# Editing a minibinder against the protease Prp

The target is the ribosomal processing cysteine protease Prp from a Clostridiales bacterium: MTVIRMLGTREHYTGFEVSGHADAGEKGYDIVCAAISFLATTCANALESVANVKMSATQKDGYLKANAAQTNERTQTILRTFYQGAQDLSQTYPQHVRLIETSN

The starting binder, our first baseline, has 74 residues: SREAEVEALARFMASVFRAMDSPEARRAFLRGLRAFAREVGNPEVLRRLIAELRELGFSDEEIREVEEAYRRSQ

Backbone model:
Amino acid sequence: MTVIRMLGTREHYTGFEVSGHADAGEKGYDIVCAAISFLATTCANALESVANVKMSATQKDGYLKANAAQTNERTQTILRTFYQGAQDLSQTYPQHVRLIETSN
Amino acid sequence: SREAEVEALARFMASVFRAMDSPEARRAFLRGLRAFAREVGNPEVLRRLIAELRELGFSDEEIREVEEAYRRSQ
Repeated sequence: MTVIRMLGTREHYTGFEVSGHADAGEKGYDIVCAAISFLATTCANALESVANVKMSATQKDGYLKANAAQTNERTQTILRTFYQGAQDLSQTYPQHVRLIETSN
Repeated sequence: SREAEVEALARFMASVFRAMDSPEARRAFLRGLRAFAREVGNPEVLRRLIAELRELGFSDEEIREVEEAYRRSQ
């Protein structure tokens, strides 16, 4: 089970966290793992290169956390895009992907 | 079906690309595609991805970078 968590609040996202993203542990579901890696890597890099904010990232085996040090119009667009992608994946693959939304 | 999943994935990737339309977004997108290629174990999925990249106007060099990421992970 891969767990995706939005950081911050629904009105003011600051980042995201992906855990339980096992390397080869879920055979037959490599497309789901690959799609999560695509979404997370694209959006983490975009926070730096498109939104031009300092961001911190922690990446380990099966884990990625990315935080923007600042928020602006572009960070919110990127993080809402990430949220929509994560929501789509969790709805398509509910047995493999869980999205935890922030609370107010 | 596997074919429906691949088509949905292609539309998903295209929607992410269009949301961040800029030279900087293109670079971030390519890094995401390389991460995808390292983890996908199905060459047919990679072939469909490459077709989508060509539709989006990525160069042969950019596409080769994605293919190399796949090849190195095998």

The site is mostly helical, running from target Asp30 past Phe38 to Val50, with a second stretch from Thr77 to Tyr93. None of these binders has been made or tested, and all structures and outcomes are computed.

## E39V and N42V

Binder Glu39 hydrogen-bonds to target His21 and Ser37, while binder Asn42 grazes target Asp30. Do E39V and N42V make a better or a worse binder?

A far worse one, by prediction. Val39 keeps a contact with target Ala34 but loses both hydrogen bonds, and Val42 finds no steady partner. These positions may prefer polar side chains.

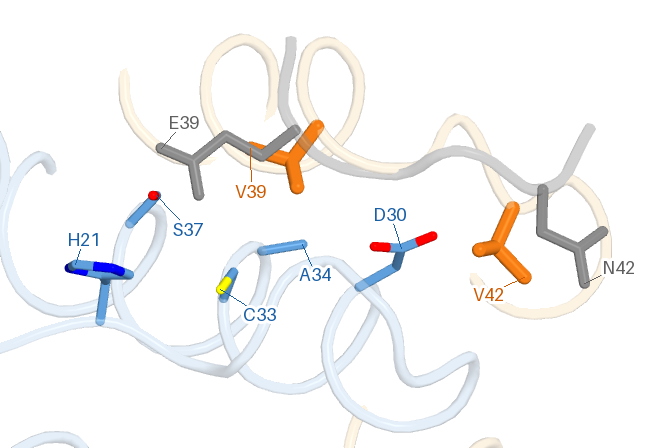
E39V and N42V near target His21, Asp30 and Ser37, with old side chains gray, new ones orange and target residues blue. The close-ups each come from a single predicted structure, whose polar contacts are dashed; only those that persist from model to model count as bonds in the text.

## F36A and N42D

Binder Phe36 rests against target Ala34, Ala35 and Phe38, and binder Asn42 skims target Asp30. True or false: the F36A, N42D mutant would outperform the baseline?

True, it is predicted to bind better and becomes the baseline. Ala36 still meets target Ala34 and Phe38, Asp42 remains peripheral, and binder Arg2 gains a salt bridge to target Asp30. Less bulk may let the helices nest better, though neither edit is tried alone.

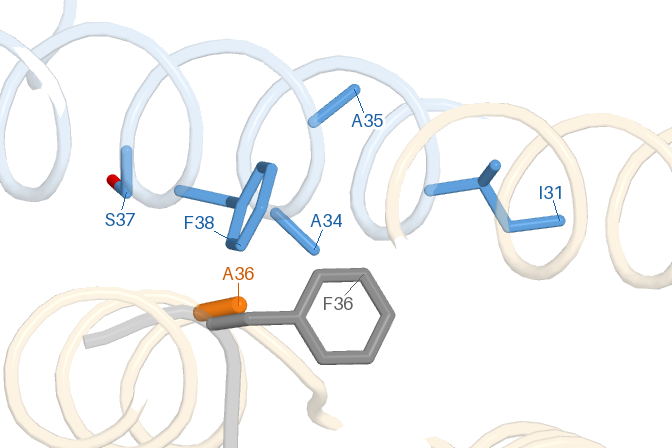
F36A beside target Ala34, Ala35 and Phe38.

## F12S and A35E

Binder Phe12 contacts target Phe38, Leu39 and Gly85, and binder Ala35 meets target Ser37 and Thr41. Do F12S and A35E strengthen, weaken or preserve binding?

They weaken it greatly, by this estimate. Ser12 hardly reaches target Phe38, and Glu35 keeps only target Thr41. Lost hydrophobic cover and a charge in a snug spot could both contribute.

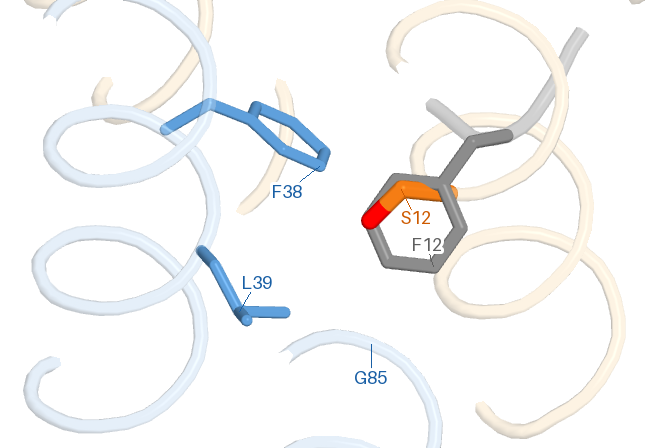
F12S beside target Phe38, Leu39 and Gly85.

## V40A and G41T

In a binder loop, Val40 and Gly41 brush target Asp30, and the valine also skims target Ala34. Do V40A and G41T push affinity up or down?

Sharply down, in the model, although Thr41 hydrogen-bonds to target Asp30 through backbone and side chain. Ala40 no longer reaches target Ala34, and the loop may need glycine's flexibility.

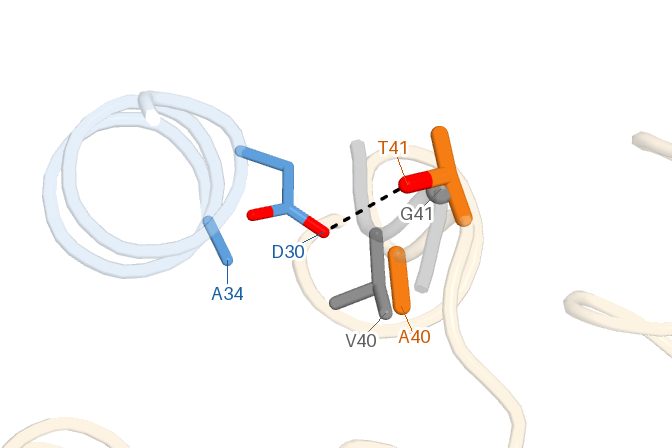
V40A and G41T near target Asp30 and Ala34.

## G32Y and D42Y

Binder Gly32, in helix 2, lightly touches target Phe38, Thr41 and Thr42, while binder Asp42 grazes target Asp30. Will G32Y and D42Y let the binder engage more strongly?

No, predicted binding is far weaker. The mutant cannot be placed reliably, so its contacts are unknown. Plausibly, tyrosine does not fit where glycine faces the target helix.

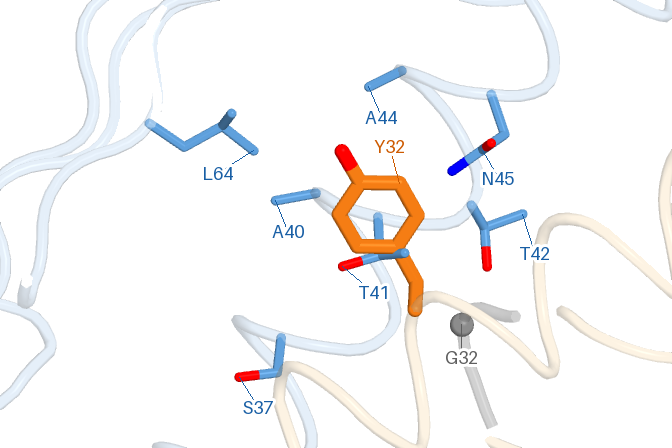
G32Y, laid onto the earlier design's pose, near target Thr41, Thr42 and Asn45.

## A8R and F12L

In the binder's first helix, Ala8 has no steady partner and Phe12 lies against target Phe38, Leu39 and Gly85. Does the A8R, F12L mutant outperform the baseline?

Yes, it is predicted to, and both edits carry forward. Arg8 reaches target Thr92, Leu12 settles on target Ala35 and Phe38, and binder Glu5 picks up target Ile31. The gain may reflect arginine's reach, leucine's fit or both.

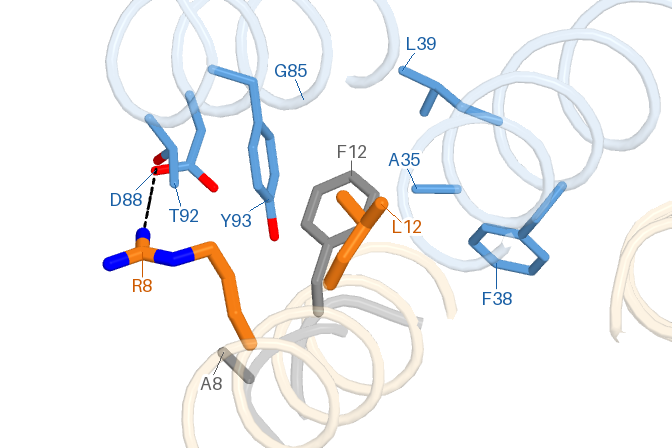
A8R and F12L near target Ala35, Phe38 and Thr92.

## E5R and F29Y

Binder Glu5 lies against target Ile31 and Tyr93, and binder Phe29 against target Phe38. Do E5R and F29Y make a better or a worse binder?

A much worse one, as computed. Both new residues keep the same partners, so the contacts do not explain the drop.

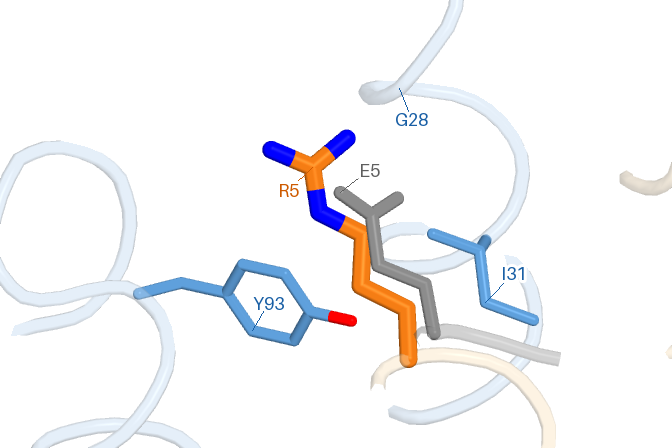
E5R near target Gly28, Ile31 and Tyr93.

## L33A and V40I

Binder Leu33 leans on target Phe38, while binder Val40 only brushes target Asp30 and Ala34. True or false: the L33A, V40I mutant would beat the baseline?

True, predicted binding improves, and this becomes the baseline. Ala33 largely withdraws from target Phe38, Ile40 packs against target Ala34, and binder Asp42 gains a backbone hydrogen bond to target Asp30. A better seated loop may account for it, as may reduced crowding.

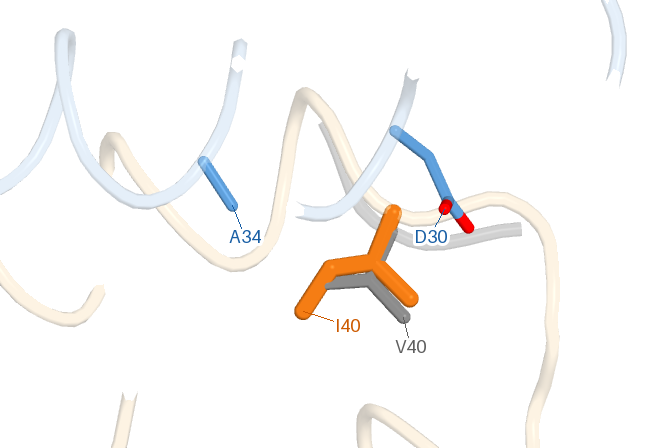
V40I beside target Asp30 and Ala34.

## F29V and R34M

Binder Phe29 touches target Phe38, while binder Arg34, also in helix 2, has no lasting contact. Do F29V and R34M strengthen, weaken or preserve binding?

They preserve it, by this estimate, and the baseline stays. Val29 meets target Phe38 and Thr42, while Met34 remains unengaged. New packing around target Thr42 may offset the loop's lost backbone bonds to target Asp30.

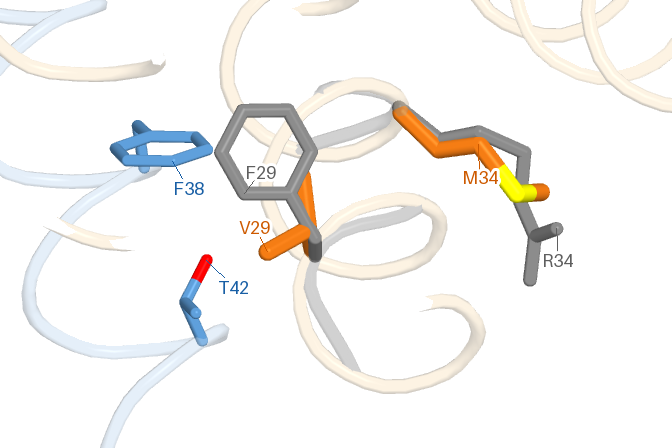
F29V and R34M with target Phe38 and Thr42.

## R8E and F58L

Binder Arg8 rests on target Thr92, and binder Phe58 sits in a loop without steady target contact. Do R8E and F58L push affinity up or down?

Neither, the model suggests, so they are not kept. Glu8 still touches target Thr92, and Leu58 finds no partner. Charge at binder position 8 seems to matter little.

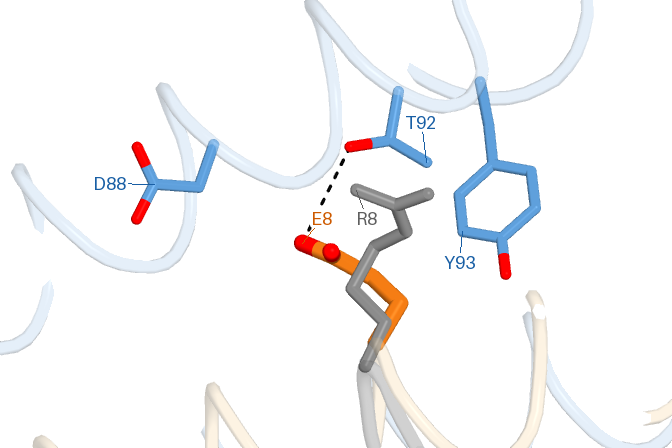
R8E near target Asp88, Thr92 and Tyr93.

## E5K and M13I

Binder Glu5 contacts target Ile31 and Tyr93, and binder Met13 contacts target Phe38. Will E5K and M13I let the binder engage more strongly?

No, far less strongly, by prediction. Those contacts persist, though binder Arg31 loses target Asn45. Both mutants with a positive residue at position 5 fare badly, suggesting a charge effect, but each carries another edit.

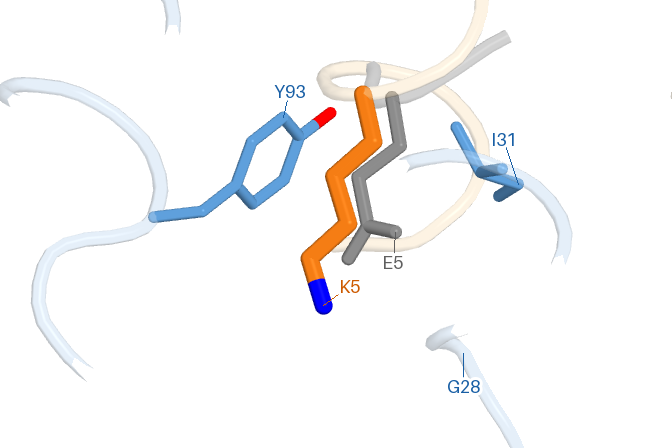
E5K near target Gly28, Ile31 and Tyr93.

## M20Y and A33W

Binder Met20 reaches from a loop to target Ile78, and binder Ala33 grazes target Phe38. Does the M20Y, A33W mutant outperform the baseline?

No, it is predicted to fall far short. Tyr20 contacts target Ile78 and Thr81, and Trp33 meets target Phe38, but binder Leu12 and Ala19 lose target Phe38 and Thr81, respectively. The large rings may displace existing packing.

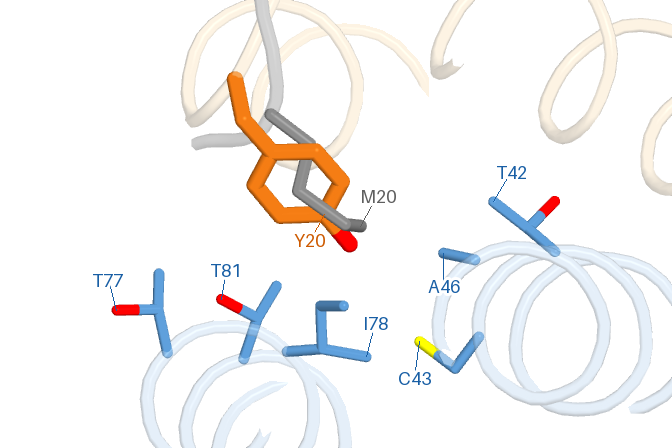
M20Y near target Ala46, Ile78 and Thr81.

## E39R and D42S

Binder Glu39 touches target Cys33 and Ala34 and hydrogen-bonds to target Ser37, while binder Asp42's backbone bonds to target Asp30. Do E39R and D42S make a better or a worse binder?

Neither; predicted binding is comparable, and the baseline stands. Arg39 keeps the packing without the hydrogen bond, and Ser42 only skims target Asp30. Those bonds appear dispensable here.

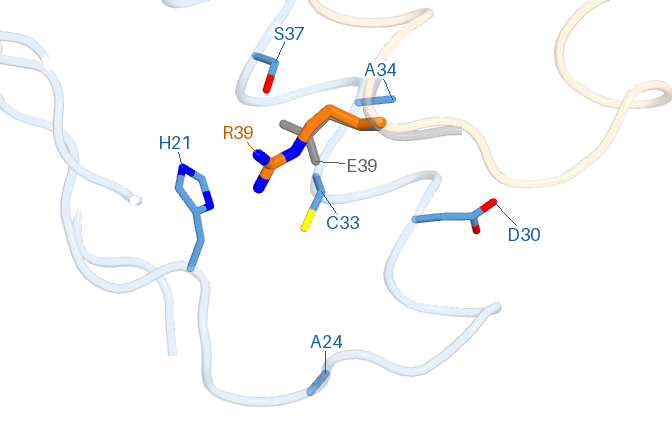
E39R near target Cys33, Ala34 and Ser37.

## F29A and V45F

Binder Phe29 meets target Phe38, and binder Val45, in helix 3, meets target Ile31. True or false: the F29A, V45F mutant would outperform the baseline?

False, it is expected to bind less well. Phe45 covers target Asp30 and Ile31, but Ala29 scarcely reaches target Phe38 and Thr42. Alanine may be too small where valine suffices, or Phe45 too bulky.

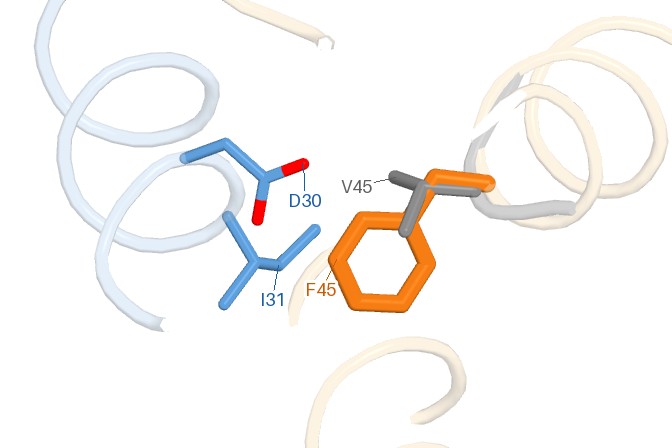
V45F beside target Asp30 and Ile31.

## L9A and M20F

Binder Leu9 sits on target Ala34 and Ala35, and binder Met20 on target Ile78. Do L9A and M20F strengthen, weaken or preserve binding?

They greatly weaken predicted binding. The binder shifts, with Ala9 meeting target Leu39 and Phe20 meeting target Val50, Arg74, Thr77 and Ile78. Binder Leu12 loses target Ala35 and Phe38. Trimming one anchor while enlarging another probably unseats helix 1.

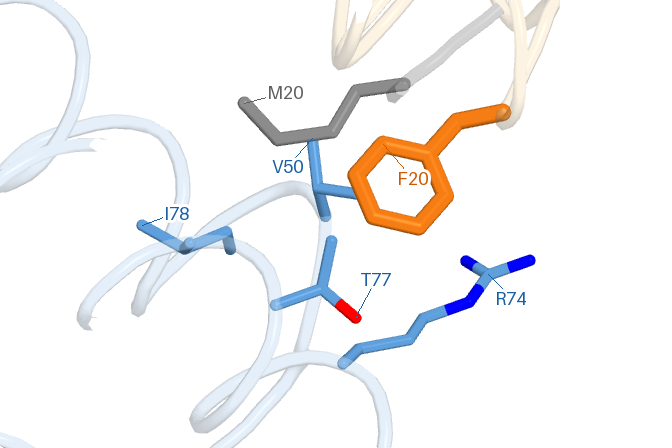
M20F near target Val50, Arg74, Thr77 and Ile78, with the old binder laid onto the new pose.

## S22R and I40T

In the binder's loops, Ser22 brushes target Val50 and Ile40 presses on target Ala34. Do S22R and I40T push affinity up or down?

Neither direction, as modelled, so the baseline stays. Thr40 hydrogen-bonds to target Asp30, perhaps offsetting lost contacts and the like charges of binder Arg22 and target Arg74 coming close.

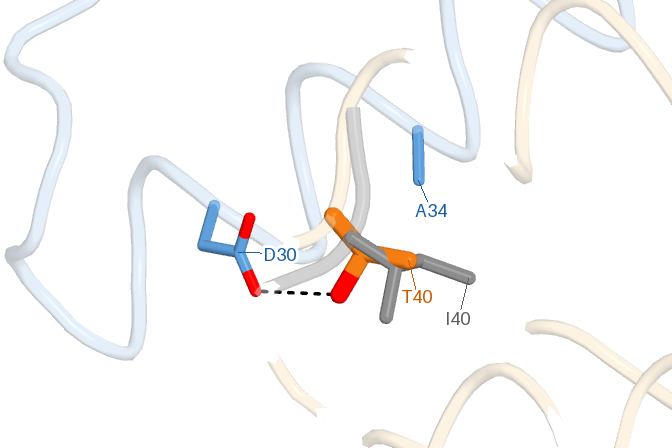
I40T beside target Asp30 and Ala34.

## A8R, F12L, L33A, F36A, V40I and N42D together

The best design carries these six edits, has a confidently modelled interface and is predicted to bind far better than the start: SREAEVERLARLMASVFRAMDSPEARRAFLRGARAAAREIGDPEVLRRLIAELRELGFSDEEIREVEEAYRRSQ

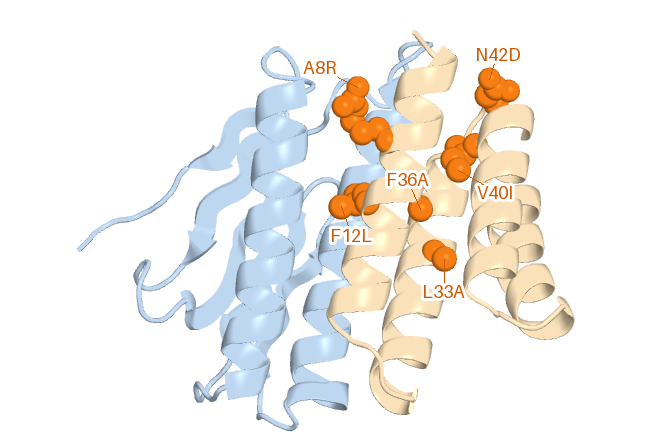
The final complex, with the target pale blue, the binder pale orange and changed side chains as orange spheres.

What does this target want from a binder? The predictions favor hydrophobic side chains at binder positions 12, 13, 16 and 29 around target Phe38, with small residues nearby at binder positions 32, 33, 35 and 36. They also favor binder Leu9 and Ile40 against target Ala34, a flexible Met20 against target Ile78, and Gly41 offering its backbone to target Asp30. Long polar side chains of either charge appear to suit binder positions 8 and 39.

The predictions argue against a positive charge at binder position 5, aromatic rings at 20, 32 or 33, very small residues at 9, 12 or 29, and valine or tyrosine at 42. Because the edits all come in pairs, each single-position preference remains an inference.